Substitutions in a minibinder against RNA polymerase sigma-70 factor

The target is RNA polymerase sigma-70 factor from Bacteroidales.

Target sequence: MQNTDTERILLTNLSHGDAKAFESLFMLYFPKLKLFLSGFLDSEAEAEDLAQDVFVKLWQNRLSLAEVENLNAYLYRIAKNTLYTYLDRSYSPNTIPMEESFHIASVEELEEIVFAKELEELIEVTIEKMPPKRKAIFCMSRKQGLSNDEIAFQLNISKRTVETHISAALTDLRKVISVLMLFF

Starting binder sequence: SSGDADMLLADFAGILSDNGGEMLKNPKFKEEALKHLQELFKDLFKIIREFKNKSSSEKELKEQQKKNDEALDKFEKKMKELIDKYEKQ

Backbone model:
């Protein structure tokens, strides 16, 4: 997704240290960044803090911003890196070798493949950050293929408790899809 | 071609389905679940394209989130119906 004419002007001005351009970009993207980060964090305060950190990094890197052709993708990368550092996770950029992996017929097919690869990575992050009991229950269901009754029996908990944990896990994963769409 | 994207989507069908983990060993269930997930992704990308050139205002973000939720609700309903069908077998 290419920059708008307005974004190109703001990025050029920001690369020269224009504080008004920085403020305009902040107002334009802060709600989206906060909403994205909130899909992975327990509190609104955490999401606000990390969204602010994204803009601190944008300012720190301002001298190279005139070269950025897709600000939306650039901010997504910063937000993901900021999130991974906060969660104490390693970062692995997703790349798709055009020659080796796919016969891609259109820009739309490429976007769908990139979305699916990013979604896979963020789902894994979300599973890994689940509370230990919920993660165990969810993995028993999805990776070991156990029924809710079998999980309840093995863990000596009620079937209702199993269902509650799985439902909460699915709610978190649904948020991942919803917030990732904001950047595509 | 689109085969690689379908393989990635098949993995998501198992992860995203409510109470469907055991049923992913059934090839017929897996095939039907994949069809529902493909429909979901078509709906999601239609929404993405609808909002691509709109502002990132709080009003437009709320409207997009509402449409995202409706598509996900539809998928979850279809998956529940599919799970119920195979539990009778």
């Amino acid at each position: 997704m290419q920059n708008t004419d307005t974004e190109r002007i703001l990025l050029t001005n920001l690369s020269h240290g224009d504080a008004k351009a920085f403020e305009s970009l902040f107002m334009l993207y802060f709600p989206k960044l906060k909403l994205f980060l909130s899909g992975f964090l327990d509190s609104e305060a955490e999401a606000e803090d990390l969204a602010q950190d994204v803009f601190v990094k944008l300012w720190q890197n301002r001298l190279s911003l005139a070269e950025v052709e897709n600000l939306n993708a650039y901010l997504y990368r910063i937000a993901k890196n900021t999130l991974y550092t906060y969660l104490d996770r390693s970062y692995s950029p997703n790349t798709i070798p055009m020659e080796e992996s796919f016969h891609i017929a259109s820009v739309e097919e490429l976007e769908e493949i990139v979305f699916a690869k990013e979604l896979e990575e963020l789902i894994e992050v979300t599973i890994e950050k689940m509370p230990p009991k919920r993660k165990a229950i969810f993995c028993m269901s999805r990776k070991q293929g156990l029924s809710n009754d079998e999980i309840a029996f093995q863990l000596n908990i009620s079937k209702r408790t199993v269902e509650t944990h799985i439902s909460a896990a699915l709610t978190d994963l649904r948020k991942v899809i919803s917030v990732l769409m904001l950047f595509f | 071609s689109s085969g690689d994207a379908d393989m990635l989507l098949a993995d998501f069908a198992g992860i995203l389905s409510d109470n469907g983990g055991e049923m992913l060993k059934n090839p017929k269930f897996k095939e039907e679940a994949l069809k529902h997930l493909q429909e979901l992704f078509k709906d999601l990308f239609k929404i993405i394209r609808e909002f691509k050139n709109k502002s990132s205002s709080e009003k437009e973000l709320k409207e997009q989130q509402k449409k995202n939720d409706e598509a996900l609700d539809k998928f979850e309903k279809k998956m529940k119906e599919l799970i119920d069908k195979y539990e009778k077998q």

All structures and binding effects below are model predictions, and experiments might show otherwise.

Candidate 1. G14E adds an acidic side chain in binder helix 1, where the glycine backbone hydrogen-bonds to target R142. The substitution is predicted to be neutral. The bond persists, probably because it needs no particular side chain, and the starting design remains the current lead.

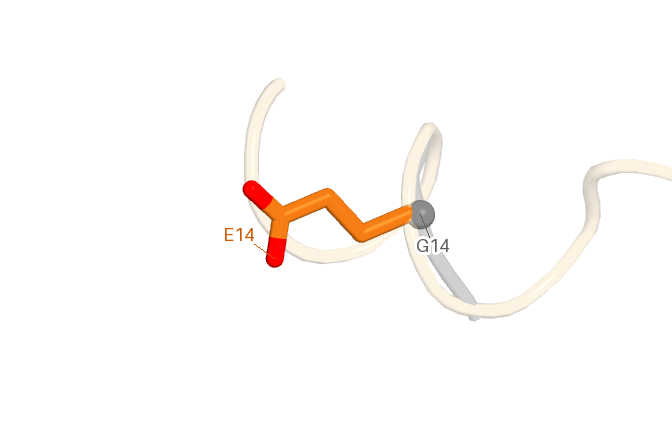
G14E, with no target residue near enough to draw; close-ups show old side chains in gray, new ones in orange and target residues in blue. Each close-up shows one of several predicted models, with close polar atoms joined by dashes; the text follows the consensus of the predictions, so the two can differ.

Candidate 2. D73Y replaces a helix 4 aspartate that forms a salt bridge with target R174. Predicted affinity decreases sharply, and the substitution is dropped. The binder cannot be placed reliably on the target, so the model does not show whether the bulky ring, the missing charge or something else is responsible.

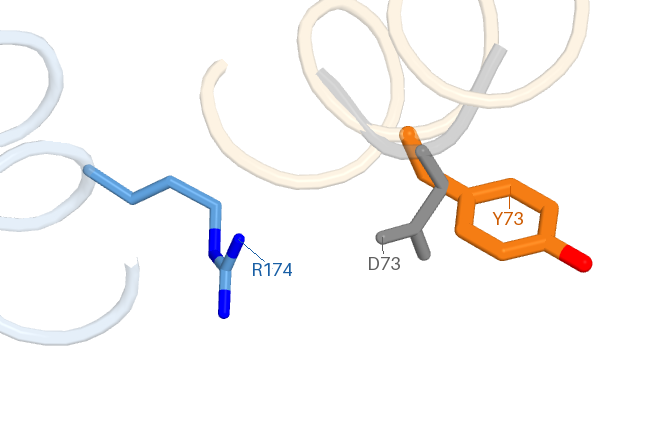
D73Y beside target R174.

Candidate 3. F12M, G14L and F45V are made together. Binder F12 rests against target A116, L119, E120 and I123, G14 bonds to target R142, and F45, in helix 3, meets target E111, E112 and F115. The combination is predicted to be highly damaging and is not kept. No dependable binding arrangement emerges. Losing two aromatic rings may remove important packing, but no single substitution can be blamed.

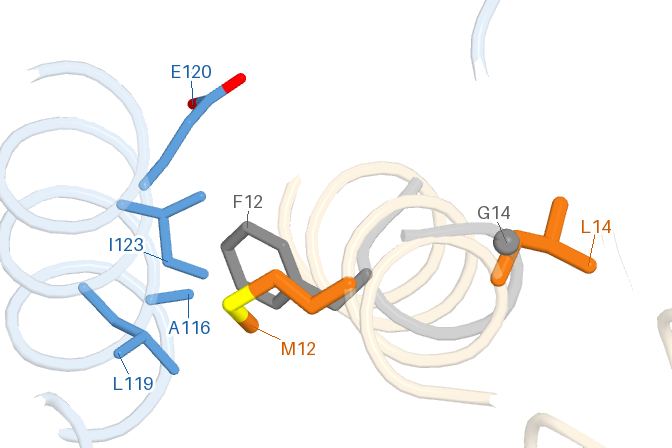
F12M and G14L with target A116, L119, E120 and I123.

Candidate 4. F45M alone changes the ring lying against target E111, E112 and F115. This candidate is predicted to bind worse, leaving the current lead unchanged. Its placement is uncertain, but flexible methionine may be a poor stand-in for a flat aromatic surface next to target F115.

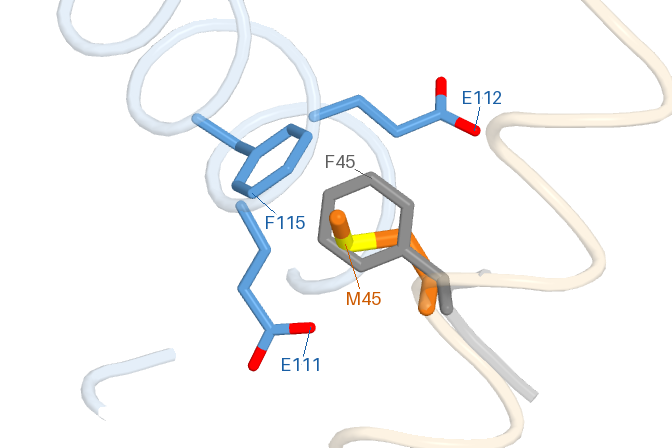
F45M with target E111, E112 and F115.

Candidate 5. G21L alters a helix 2 glycine that only grazes target S141, R142 and G145. Predicted affinity increases greatly, and this becomes the current lead. The leucine lies against target R142, and the binder shifts. Binder D4, M7 and L8 gain contacts with target A116, E120 and L119, respectively, while binder F12 leaves target L119 and I123. The benefit may come from this repositioning as well as from the leucine's own packing.

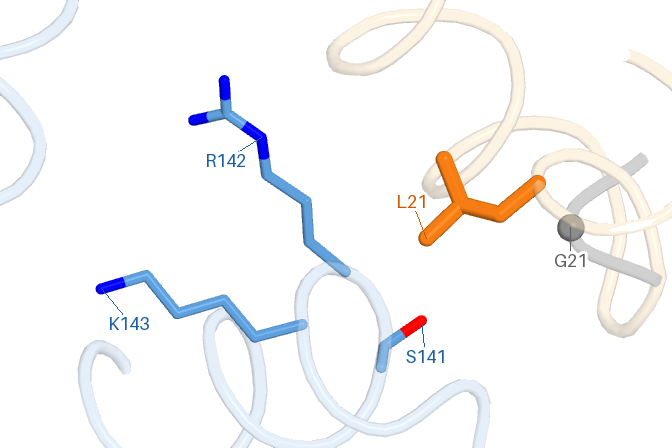
G21L near target S141, R142 and K143, with the old binder overlaid on the new pose.

Candidate 6. N68L replaces a helix 4 asparagine that contacts target S178 and M181. It is expected to hurt and is not retained. Leucine keeps both neighbors and adds target I177, but binder L61, Q65 and D69 lose interactions with target P31, L35 and R174, respectively. The extra local packing may come at the expense of the rest of the helix.

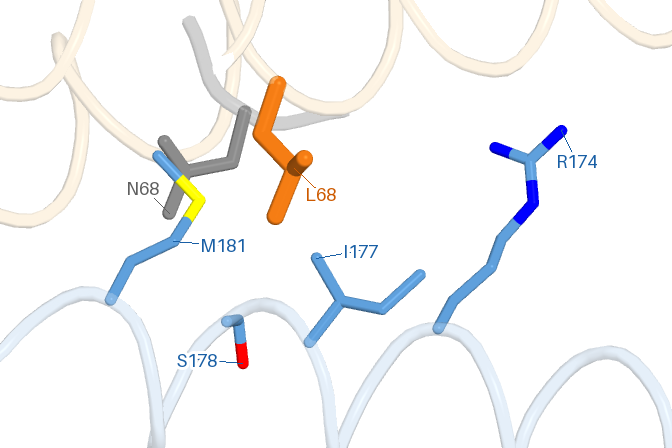
N68L with target R174, I177, S178 and M181.

Candidate 7. I15A, I48A and Q65L alter helices 1, 3 and 4. Binder I15 touches target F138, I166, L170 and L173, I48 touches target M181 and F184, and Q65 touches target L35. The set is predicted to be advantageous, and all three are carried forward. A15 retains only target L170 and A48 makes little contact, whereas L65 nestles among target L35, S178, V179 and L182. Binder E58 also gains a salt bridge to target K34. Leucine plausibly suits its largely nonpolar surroundings, although its contribution cannot be separated from those of the alanines.

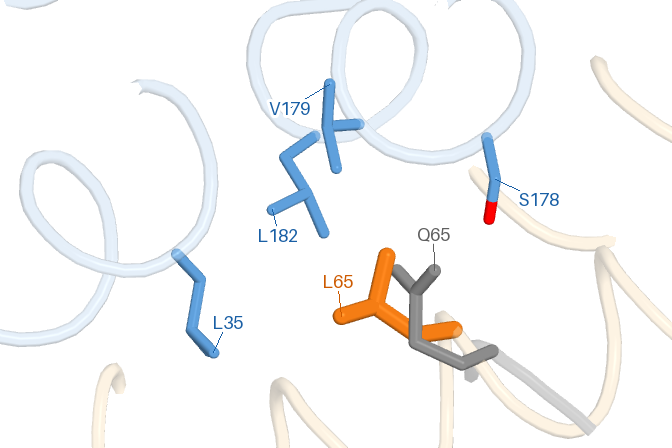
Q65L with target L35, S178, V179 and L182.

Candidate 8. D4I replaces a helix 1 aspartate that touches target A116 and sits near the similarly charged target E120. The substitution is predicted to be beneficial and joins the current lead. Isoleucine packs against target L119 and E120, probably exchanging charge repulsion for nonpolar contact. Elsewhere, binder F41 reaches target L119 and binder N68 hydrogen-bonds to target S178.

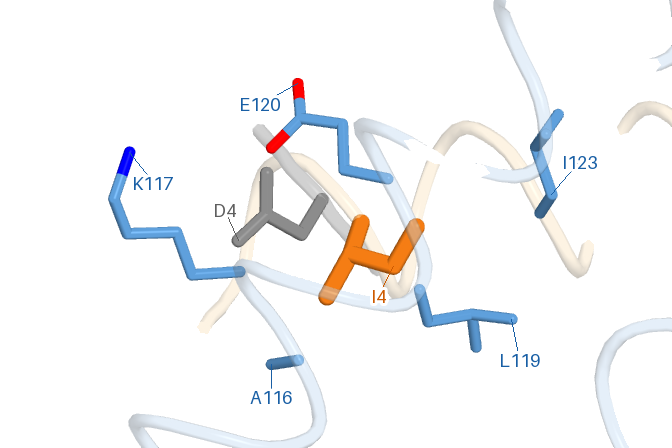
D4I with target A116, K117, L119, E120 and I123.

Candidate 9. A10Y enlarges a helix 1 residue in marginal contact with target R142. Predicted affinity is essentially unchanged, and the current lead stands. The tyrosine bonds to that arginine through its backbone, so the ring itself appears to add little.

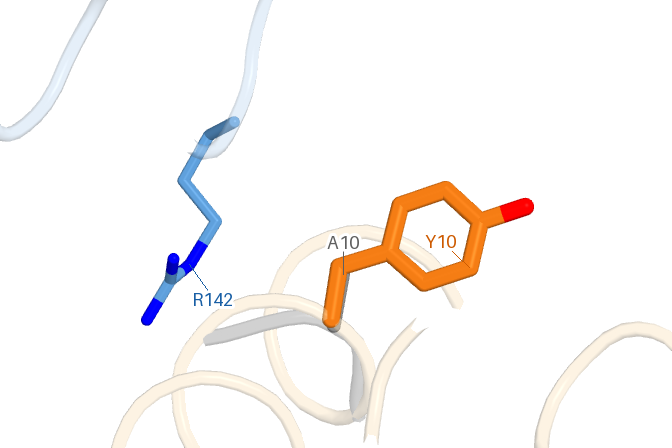
A10Y beside target R142.

Candidate 10. D18E lengthens a loop aspartate that hydrogen-bonds to target N148, pairs with target K159 and lies near the acidic target E163. It is predicted to be tolerated but is not adopted. Glutamate keeps the salt bridge, loses the hydrogen bond and approaches target D149 instead of E163, perhaps trading one repulsion for another.

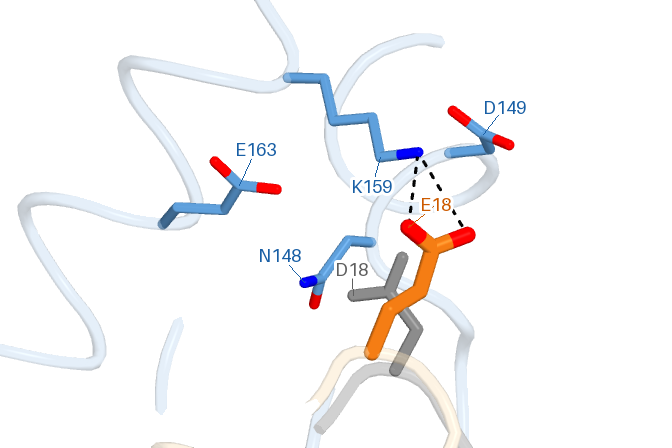
D18E with target N148, D149, K159 and E163.

Candidate 11. L21T, E58Y and D69Y are combined. Binder L21 by now only brushes target S141 and R142. In helix 4, E58 pairs with target K34, and the D69 backbone bonds to target R174. The net effect is predicted to be neutral, and none is kept. T21 hydrogen-bonds to the backbone of target G145, Y58 lies on target P31 and L35, and Y69 meets target R174 and S178. These gains may offset the lost polar interactions.

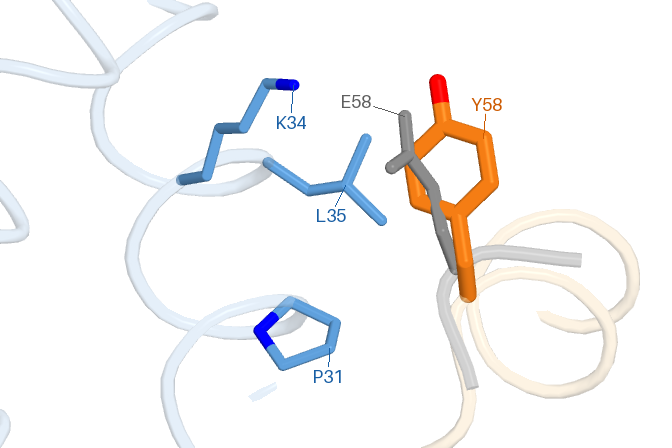
E58Y with target P31, K34 and L35.

Candidate 12. F12L, A15V and F45I change three nonpolar positions. In the current lead, F12 contacts target L170 and R174, A15 contacts target L170, and F45 spans target E112, F115, M181 and F184. The candidate is predicted to bind much worse and is discarded. L12 scarcely reaches the target, V15 adds target I166, and I45 touches only target E111 and E112. Lost aromatic packing is a likely cause, consistent with candidates 3 and 4, though the individual effects are unresolved.

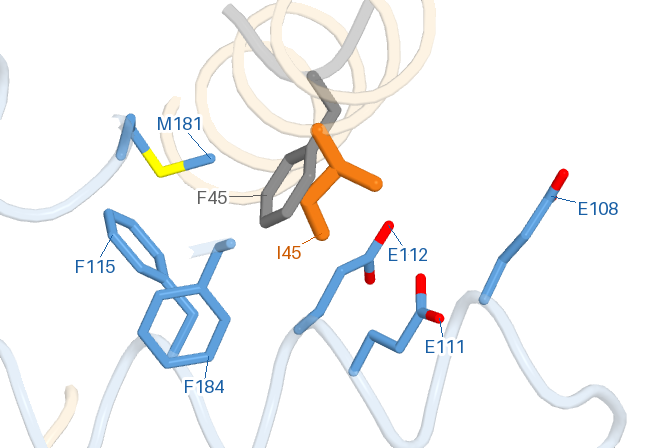
F45I with target E108, E111, E112, F115, M181 and F184.

Candidate 13. E76W replaces a helix 4 glutamate that lies along target R174 and forms a salt bridge with it. The substitution is predicted to be deleterious, so glutamate stays. Tryptophan contacts target L170 instead, and binder F12 also loses touch with the arginine. The new nonpolar contact apparently does not make up for these losses.

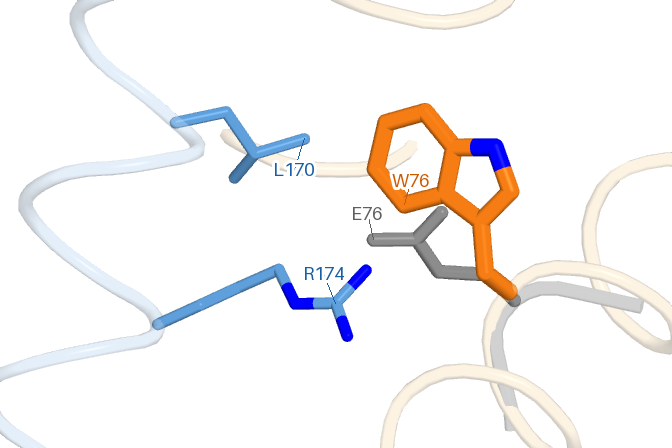
E76W with target L170 and R174.

Candidate 14. L72V shortens another helix 4 residue resting on target R174. It is expected neither to help nor to hurt, and the current lead is retained. Valine still reaches the arginine, which suggests that the smaller side chain suffices.

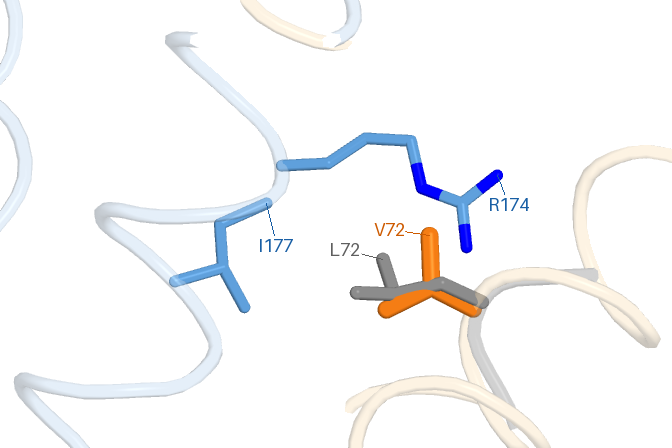
L72V with target R174 and I177.

Candidate 15. G14E is now made in the current lead, where the glycine has only slight contact with target R142. It is again predicted to be neutral and is not kept. Glutamate hydrogen-bonds to target S141 and packs against it and target I166, while binder D18 loses its bond to target N148. The changes may cancel.

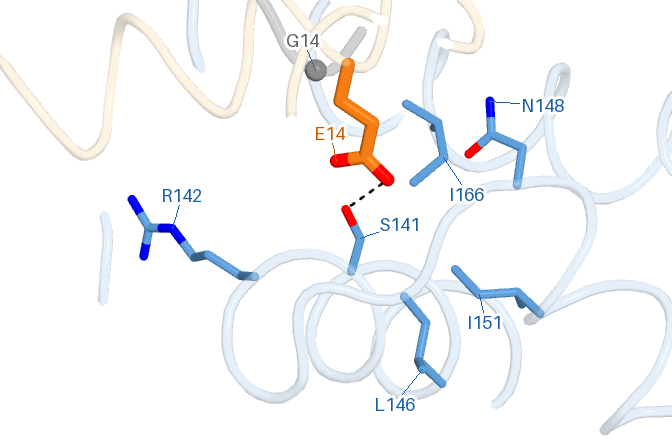
G14E with target S141, R142, L146, N148, I151 and I166.

Candidate 16. D73L removes the helix 4 aspartate's salt bridge to target R174. The substitution is predicted to be tolerated, without displacing the current lead. Leucine makes no consistent target contact, so this salt bridge appears dispensable here. The large penalty in candidate 2 may therefore reflect tyrosine itself or the different binder in which it is tested.

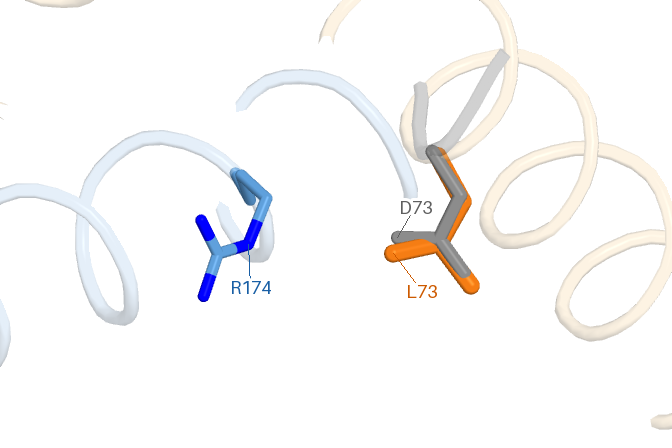
D73L beside target R174.

The best design overall is candidate 8, which carries D4I, I15A, G21L, I48A and Q65L. It is predicted to bind much better than the starting design, and its interface is modelled with confidence.

Final binder sequence: SSGIADMLLADFAGALSDNGLEMLKNPKFKEEALKHLQELFKDLFKIAREFKNKSSSEKELKEQLKKNDEALDKFEKKMKELIDKYEKQ

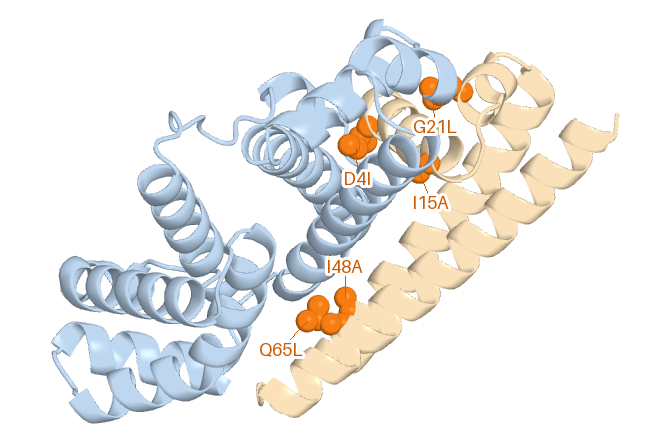
The final complex, with the target in pale blue, the binder in pale orange and side chains that differ from the start as orange spheres.

For this target, the predictions favor nonpolar packing spread over several binder helices. They support isoleucine over aspartate at binder position 4, beside target L119 and E120, and phenylalanine at position 45, against target F115, M181 and F184. Phenylalanine at 12, near target L170, and leucine at 65, among target L35, V179 and L182, also appear suitable, as do alanines at 15 and 48, but only combined substitutions support these choices. Leucine is strongly favored over glycine at 21, although its direct contact later fades and threonine is tolerated in one combination.

Among polar binder residues, the predictions favor keeping N68 beside target S178 and E76 paired with target R174. Binder positions 10, 14, 18 and 72 accept the single substitutions tried without predicted gain. The changes they argue against are exchanging the rings at 12 and 45 for nonaromatic side chains, and introducing leucine at 68, tryptophan at 76 or, at least in the starting design, tyrosine at 73.